User: The target is a bacterial addiction module antitoxin: MAKYKITVTKTAEKTLFRLPKEIIPKIIAAIQALADNPYPSGCRKLSGHENIFRIRVQTYRIIYEVVKDTIEIIVLKVGHRKDVYR

The starting nanobody, numbered sequentially along its chain: EVQLVESGGGLVQPGGSLRLSCAASGRTSGAVLVGWYRQAPGKGRELVAGILVLTGSTGYADSVKGRFTISRDNAKNTLYLQMNSLRPEDTAVYYCAFLFYDPDSEGGRSYDYWGQGTLVTVSS

This is the structural model for those sequences.
């Protein structure tokens, strides 16, 4: 099985480094797991987008795009559920 | 199981430069973030610079962006922080940190390892 390549946008990286220390490893681990399974249990497709999904880590959300043609995951946004959809 | 030893701190005038080193030993594979934190007197520890191990991407606190550069030599298992244009507000104890996530412990748990810290004093 092909592993997906993970890319994190500069916007998502910036937010990730500002999160509480306790959650950062959990967020990174969830992102890493997408390489093996782009559609983990509990992922949801974002309304209005065919290839953009969201996963949850506690009160935080990870918004990502799956690019099947290049076998790539692009992490678009990371943030608290109150902020991440804006 | 991970030992971290910082070095390179000292007293420097504003505008000066220092290079911090962190020698890591033990089981460093599996770290998800490696980086530098700092703690000023009476304050909590804050992330200064980090490397996402998965991508190699670097991130910086806004207060140090453009002045500090993090790098890693995986062959020497050493993490560096180049600090330029130092300001009095950069005065702190600087800690090297390796952050881990263990999915097998009860419900998944974060672990972290820290060095003893190296003091940086920026004083006019």
């Amino acid at each position: 099985m092909a592993k997906y390549k993970i890319t994190v946008t500069k916007t998502a990286e910036k937010t990730l480094f500002r999160l509480p220390k306790e959650i950062i490893p959990k967020i990174i681990a969830a992102i890493q797991a997408l390489a093996d399974n782009p559609y983990p249990s509990g992922c949801r497709k974002l309304s209005g987008h065919e290839n953009i999904f969201r996963i949850r880590v506690q009160t935080y959300r990870i918004i990502y795009e799956v690019v099947k043609d290049t076998i790539e995951i692009i992490v678009l946004k990371v943030g608290h559920r109150k902020d991440v959809y804006r | 199981e991970v030992q971290l030893v910082e070095s390179g701190g000292g007293l420097v005038q504003p505008g000066g430069s220092l290079r911090l080193s962190c020698a890591a030993s033990g089981r460093t594979s599996g770290a998800v973030l490696v980086g530098w934190y700092r703690q000023a007197p009476g304050k909590g520890r804050e992330l200064v610079a980090g490397i996402l191990v998965l991508t190699g991407s670097t991130g910086y606190a806004d207060s140090v962006k453009g002045r500090f550069t993090i790098s890693r030599d995986n062959a020497k298992n050493t993490l560096y922080l180049q600090m330029n244009s130092l300001r009095p507000e950069d005065t702190a104890v600087y800690y090297c940190a390796f952050l881990f996530y263990d999915p097998d412990s009860e419900g998944g748990r974060s672990y972290d390892y820290w060095g003893q810290g190296t003091l940086v004093t920026v004083s006019s």

Advisor: The structures and binding changes that follow are a computational model's predictions, not observations.

User: I'm thinking about serine 110 to leucine in the binder's CDR3. Worth it?

Advisor: Probably not; binding is predicted to fall. Ser110 hydrogen-bonds to the target's Glu22 backbone and rests against Pro25. Leucine lacks the hydroxyl, but the mutant cannot be placed reliably, so the cause is uncertain.

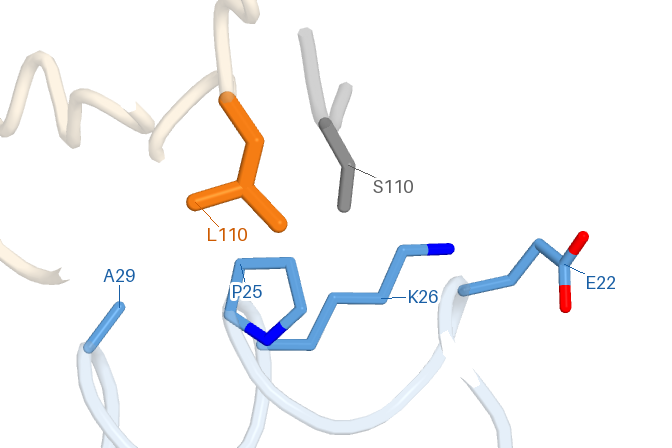
Serine 110 to leucine near target Glu22 and Pro25, with the old side chain gray, the new one orange and target residues blue. In every panel, a dashed line is a polar contact in that particular model; a bond that most other predictions lack is treated as absent in the text.

User: How does serine 57 to histidine, in CDR2, change affinity?

Advisor: It probably leaves it unchanged. Histidine keeps serine's hydrogen bond to target Glu13 and also leans against that residue. Binder Thr55 gains contacts with target Val8 and Glu13, without evident benefit.

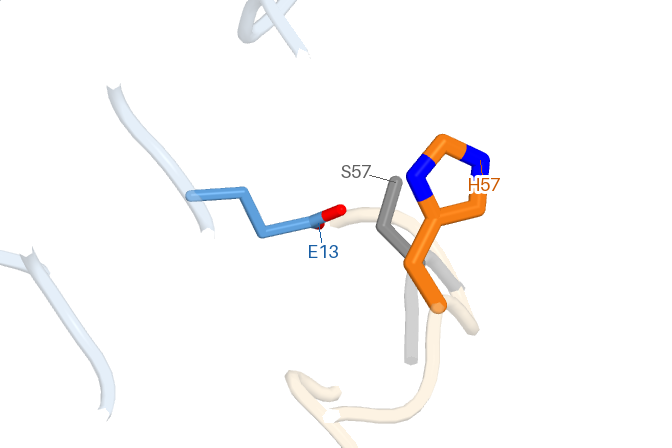
Serine 57 to histidine beside target Glu13.

User: Does glycine 50 to leucine, also in CDR2, give the target a stronger partner than the incumbent?

Advisor: No, a weaker one is predicted. Gly50 only grazes target Phe17, which binder Leu33, Leu47 and Leu52 already surround. A side chain may crowd that ring, though the mutant's placement is uncertain.

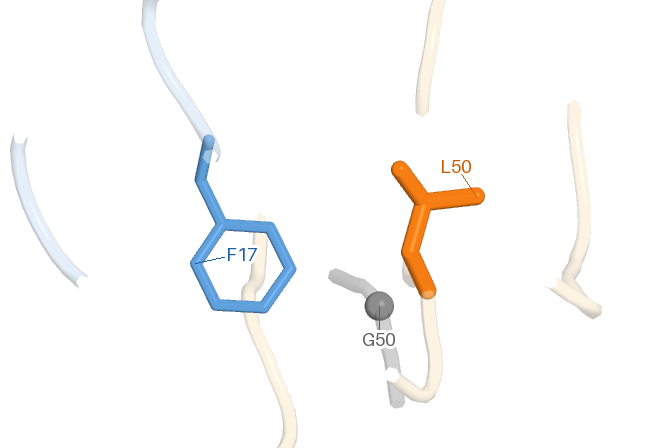
Glycine 50 to leucine beside target Phe17.

User: Is leucine 52 to methionine, in CDR2, neutral for binding?

Advisor: Yes, it is predicted to be neutral. Methionine covers the same hydrophobic target residues, Leu16, Phe17 and Ile28, so either oily side chain seems to fit. Binder Ser110 loses its backbone hydrogen bond at no apparent cost.

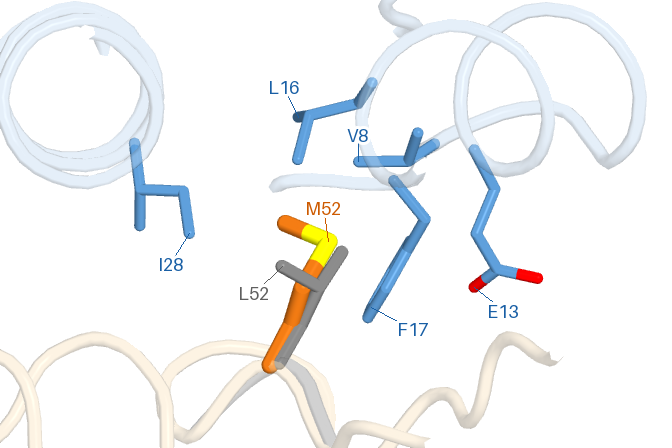
Leucine 52 to methionine among target Leu16, Phe17 and Ile28.

User: Would serine 110 to isoleucine be worthwhile?

Advisor: Not for binding; no change is expected. Isoleucine gives up the bond to target Glu22 but lies against Pro25 and Lys26. That bond therefore looks dispensable, and side-chain shape may explain why leucine fares worse.

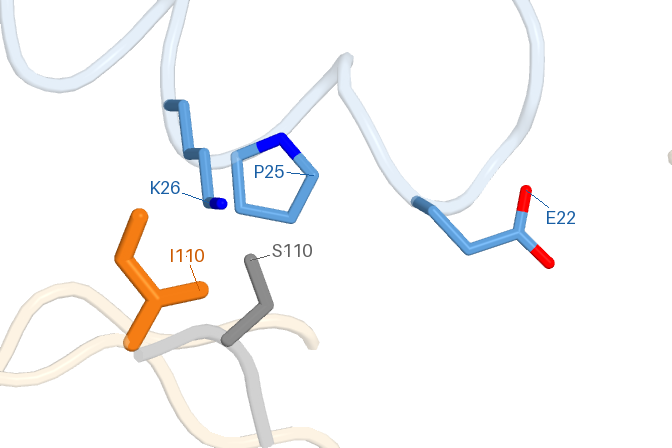
Serine 110 to isoleucine near target Glu22, Pro25 and Lys26.

User: What happens to affinity with glycine 50 to arginine, serine 57 to threonine and, in CDR3, glycine 108 to serine?

Advisor: It probably drops sharply, and no dependable arrangement emerges. In the incumbent, Ser57 bonds to target Glu13, while the glycines skim Phe17 and Lys26. A bulky charge beside Phe17 is a plausible problem, but the substitutions cannot be separated.

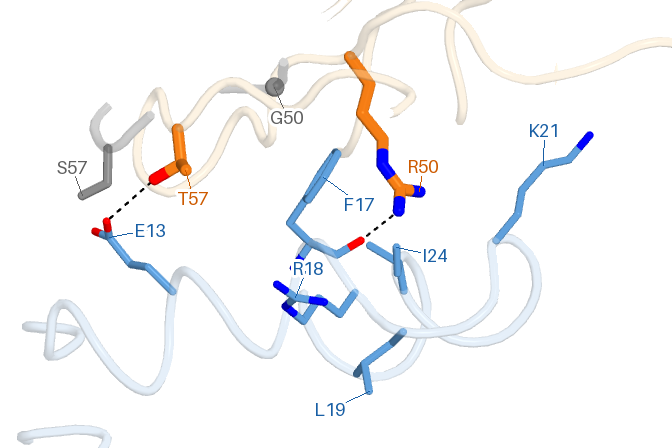
Glycine 50 to arginine and serine 57 to threonine near target Glu13 and Phe17.

User: Does leucine 54 to arginine, in CDR2, make a stronger partner?

Advisor: No, probably a weaker one. Leu54 sits against target Ile6 and Gln32. Arginine's charge may suit this partly hydrophobic spot poorly, although its contacts cannot be established.

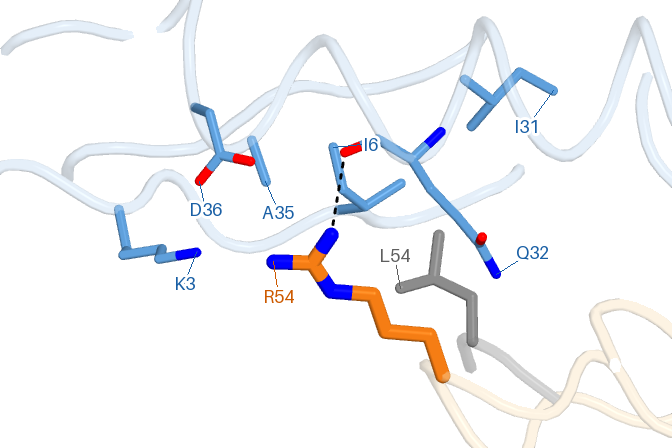
Leucine 54 to arginine near target Ile6 and Gln32.

User: Is it neutral to combine threonine 58 to asparagine in CDR2 with leucine 99 to tryptophan and serine 110 to tyrosine in CDR3?

Advisor: No, it is predicted to be detrimental. Thr58 brushes target Glu13 and Phe17, while Leu99 and Ser110 both meet Pro25. The new aromatic rings might crowd that proline, but the geometry is unresolved and blame cannot be assigned.

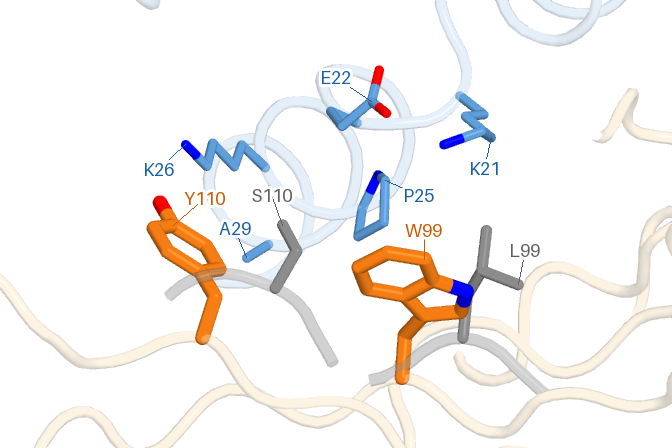
Leucine 99 to tryptophan and serine 110 to tyrosine around target Pro25.

User: I'm considering proline 103 to serine in CDR3. Worth it?

Advisor: Probably, yes. A gain in binding is predicted, and this mutant becomes the incumbent. Neither residue touches the target consistently, so contacts don't explain it. Removing proline's backbone constraint may let the loop settle differently.

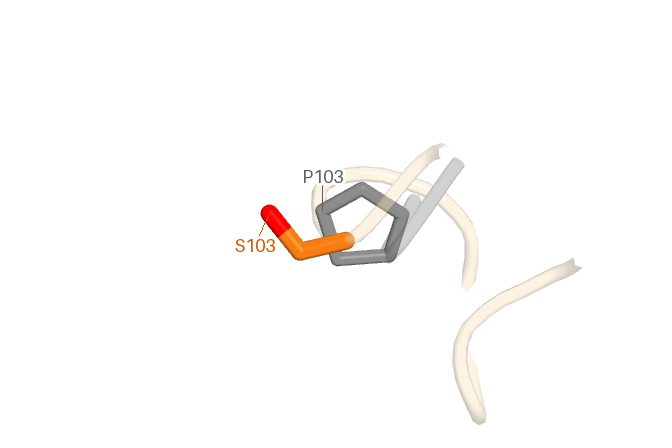
Proline 103 to serine, with no target residue close enough to draw.

User: How does affinity respond to leucine 33 to alanine in CDR1, plus phenylalanine 100 to leucine and tyrosine 101 to histidine in CDR3?

Advisor: It probably falls steeply, leaving no trustworthy model of the complex. Leu33 ordinarily meets target Phe17, Phe100 grazes Pro25, and Tyr101 covers Pro25, Lys26 and Ala29. Every replacement is smaller, so their combined loss of nonpolar surface may be responsible.

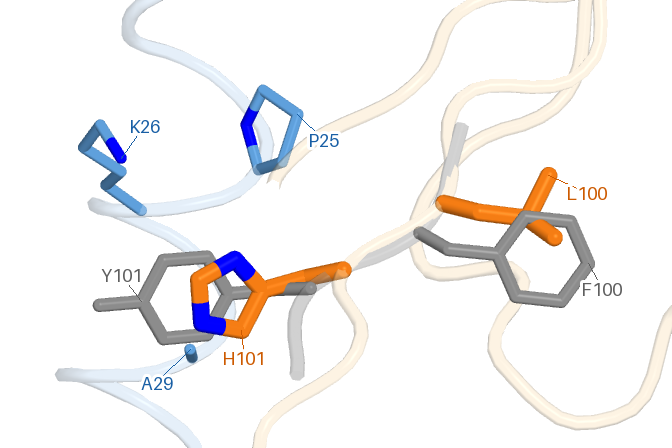
Phenylalanine 100 to leucine and tyrosine 101 to histidine near target Pro25, Lys26 and Ala29.

User: Would leucine 54 to phenylalanine give a stronger partner than the incumbent?

Advisor: Yes, a stronger one is predicted, and it takes over as incumbent. The ring retains target Ile6 and Gln32 and also reaches Ile28 and Ile31, apparently covering more of this hydrophobic patch.

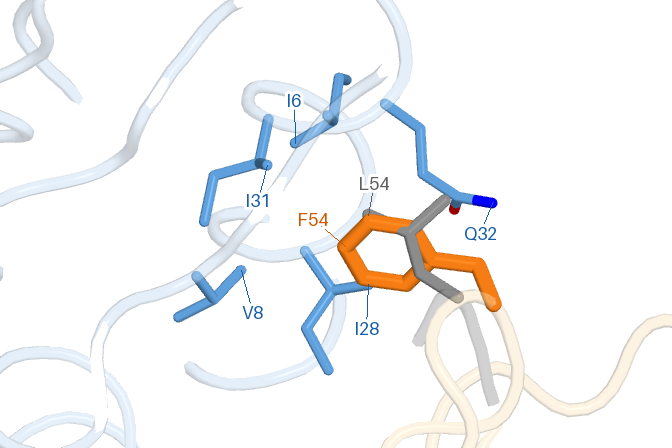
Leucine 54 to phenylalanine among target Ile6, Ile28, Ile31 and Gln32.

User: Are glycine 50 to valine, serine 110 to glutamine and, in CDR3, aspartate 112 to glycine neutral together?

Advisor: No, they are predicted to be very detrimental. Glycine cannot make Asp112's salt bridge with target Lys21, valine adds bulk near Phe17, and glutamine lengthens the side chain at Pro25. Any could contribute, and the mutant has no reliable placement.

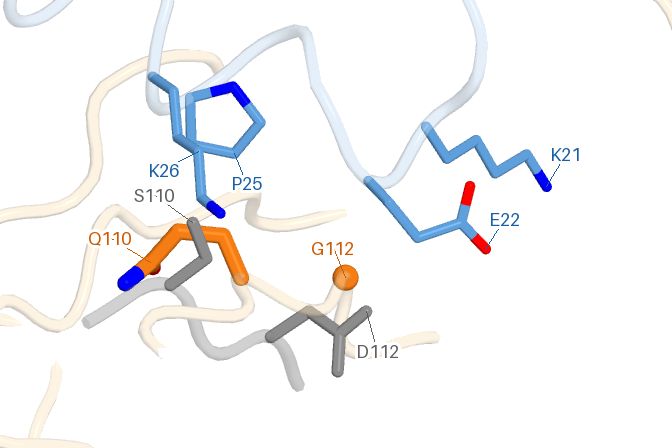
Serine 110 to glutamine and aspartate 112 to glycine near target Lys21 and Pro25.

User: Is serine 110 to glutamine worth making alone?

Advisor: Probably not; binding is predicted to fall. In the incumbent, Ser110 simply rests on target Pro25. Glutamine adds contact with Glu22 and a hydrogen bond to the Lys21 backbone, but binder Asp112 and Asp62 lose salt bridges to target Lys21 and Lys14, respectively. Those losses may outweigh the additions.

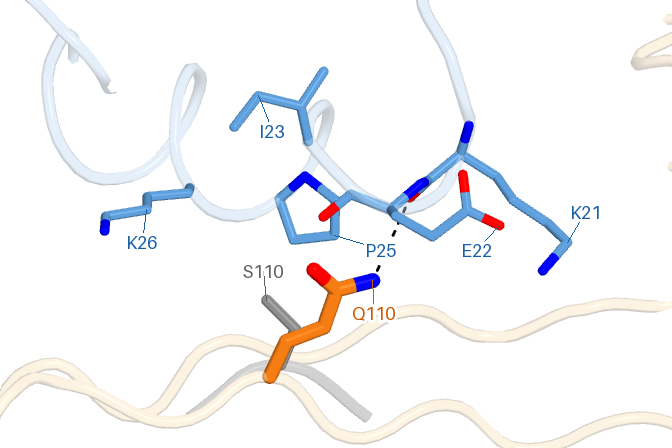
Serine 110 to glutamine near target Lys21, Glu22 and Pro25.

User: How do leucine 33 to alanine, isoleucine 51 to leucine in CDR2, and phenylalanine 54 to leucine change affinity?

Advisor: They probably lower it greatly, and the mutant's position is unclear. Ile51 has no consistent target contact, but the other substitutions shrink side chains facing target Phe17 and the patch around Ile31. Alanine 33 also appears in an earlier steep decline, which is suggestive without isolating it.

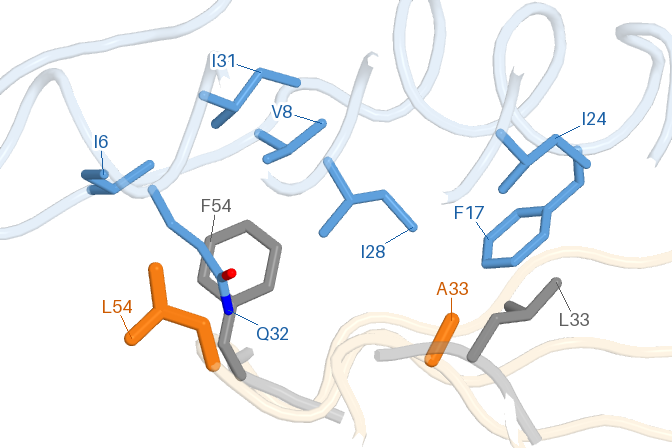
Leucine 33 to alanine and phenylalanine 54 to leucine near target Phe17, Ile28 and Ile31.

User: Do leucine 33 to aspartate, phenylalanine 54 to isoleucine and serine 57 to arginine make a stronger partner?

Advisor: No, a much weaker one is predicted, with no settled binding geometry. Aspartate would put a charge against target Phe17, isoleucine replaces the ring near Ile31, and arginine replaces a hydrogen-bond partner of Glu13. Burying that aspartate could be costly, but its share is unknown.

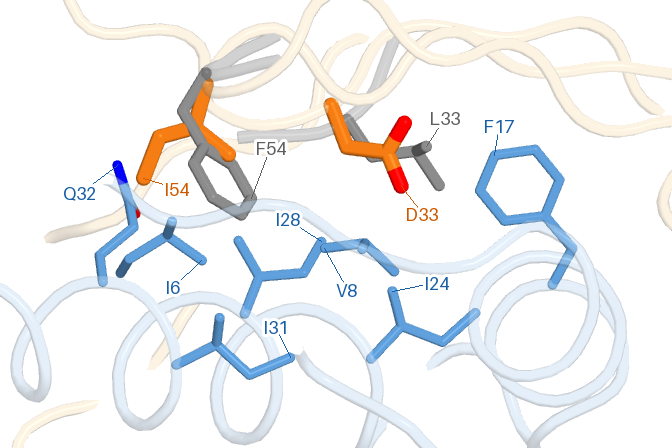
Leucine 33 to aspartate and phenylalanine 54 to isoleucine, laid onto the incumbent's pose near target Phe17 and Ile31.

User: Is the CDR2 combination of valine 53 to proline, phenylalanine 54 to leucine and serine 57 to glycine neutral?

Advisor: No, it is predicted to be beneficial, and becomes the incumbent. Position 53 stays off the target, Leu54 keeps only Gln32, and Gly57 gives up the bond to Glu13. However, binder Thr55 now bonds to Glu13 and meets Val8, while binder Leu33 reaches Ile24. Binder Leu52 loses Ile28, and Asp62 its bridge to Lys14. Proline and glycine may reshape the loop, but no single substitution can be credited.

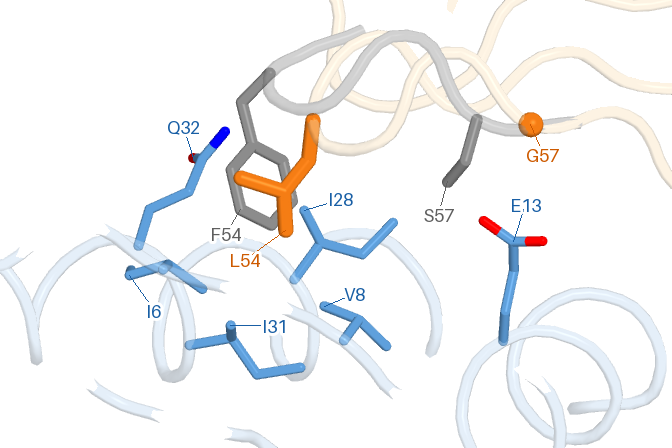
Phenylalanine 54 to leucine and serine 57 to glycine near target Val8, Glu13 and Gln32.

User: I'm thinking about leucine 54 to aspartate. Worth it?

Advisor: Probably not; a large fall in binding is predicted. Aspartate hardly reaches target Gln32, binder Thr55 loses Val8 and Glu13, and binder Leu33 loses Ile24. Taken with the arginine result, this suggests that either charge is unwelcome here.

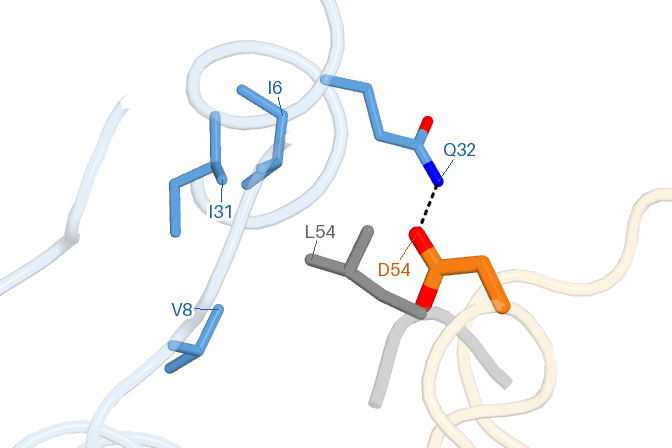
Leucine 54 to aspartate near target Ile6, Val8 and Gln32.

User: How does serine 29 to aspartate, in CDR1, change affinity?

Advisor: It probably leaves it about the same, so the incumbent stays. Neither residue engages the target steadily, which may be why this charge is tolerated. Binder Leu54 regains target Ile6 without a clear benefit.

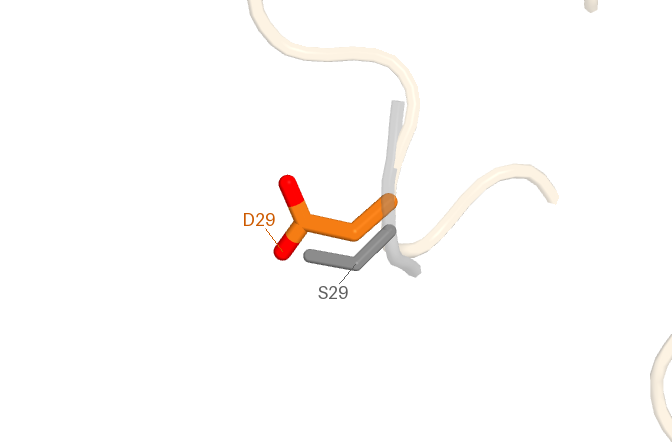
Serine 29 to aspartate, with no target residue close enough to draw.

User: Do glycine 50 to tryptophan, isoleucine 51 to leucine and tyrosine 101 to alanine give a stronger partner?

Advisor: No, a far weaker one is predicted. Tryptophan presses against target Phe17, position 51 loses its faint contact there, and Ala101 keeps Pro25 and Lys26 but loses Ala29. The binder shifts, gaining some contacts while Leu33, Leu52 and Thr55 lose target Ile24, Leu16 and Val8, respectively. Tryptophan may force that movement, though its effect isn't isolated.

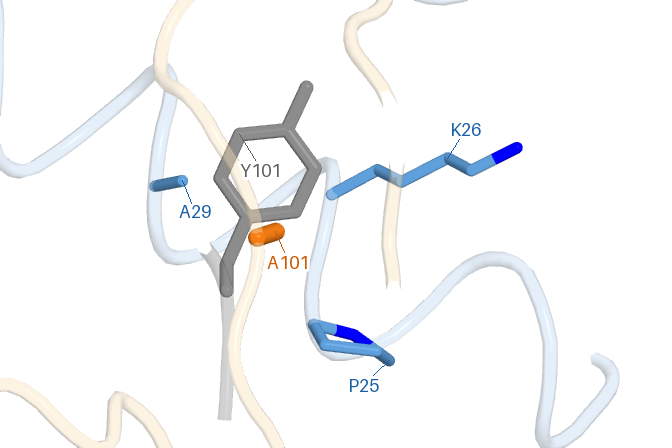
Tyrosine 101 to alanine beside target Pro25, Lys26 and Ala29.

User: Which design is best overall, and what does this target want?

Advisor: The best carries valine 53 to proline, serine 57 to glycine and proline 103 to serine, with position 54 back at leucine. It is predicted to bind far better than the start, with moderate confidence in its interface.

Its sequence is: EVQLVESGGGLVQPGGSLRLSCAASGRTSGAVLVGWYRQAPGKGRELVAGILPLTGGTGYADSVKGRFTISRDNAKNTLYLQMNSLRPEDTAVYYCAFLFYDSDSEGGRSYDYWGQGTLVTVSS

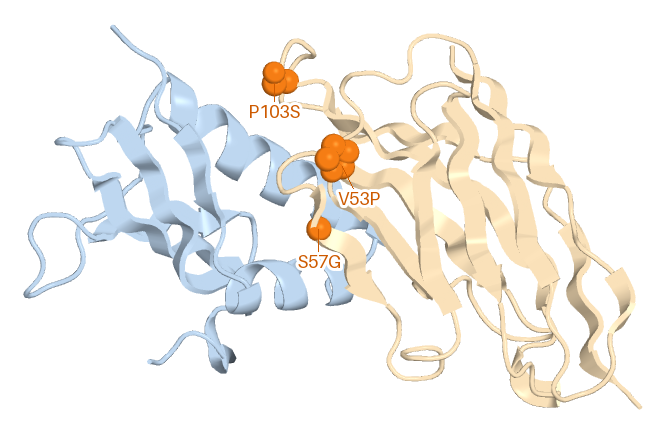
The whole final complex, with the target pale blue, the binder pale orange and side chains that differ from the start as orange spheres.

The predictions favor nonpolar coverage of a mostly helical target surface. Binder Leu33, Leu47 and Leu52 gather around Phe17, with methionine also acceptable at 52, while Val32, Leu99 and Tyr101 cover Pro25. Position 54 suits leucine or phenylalanine, and 110 suits serine or isoleucine.

Polar contacts complete the modelled interface. Binder Thr55 bonds to target Glu13, Asp62 pairs with Arg18, and Asp112 pairs with Lys21, which binder Tyr37 and Trp114 also contact. The predictions favor serine over proline at 103, and Pro53 and Gly57 as a pair. They argue against bulk at 50, charge at 54, leucine or glutamine at 110 and, on evidence from combined substitutions only, shrinking Leu33 or Tyr101.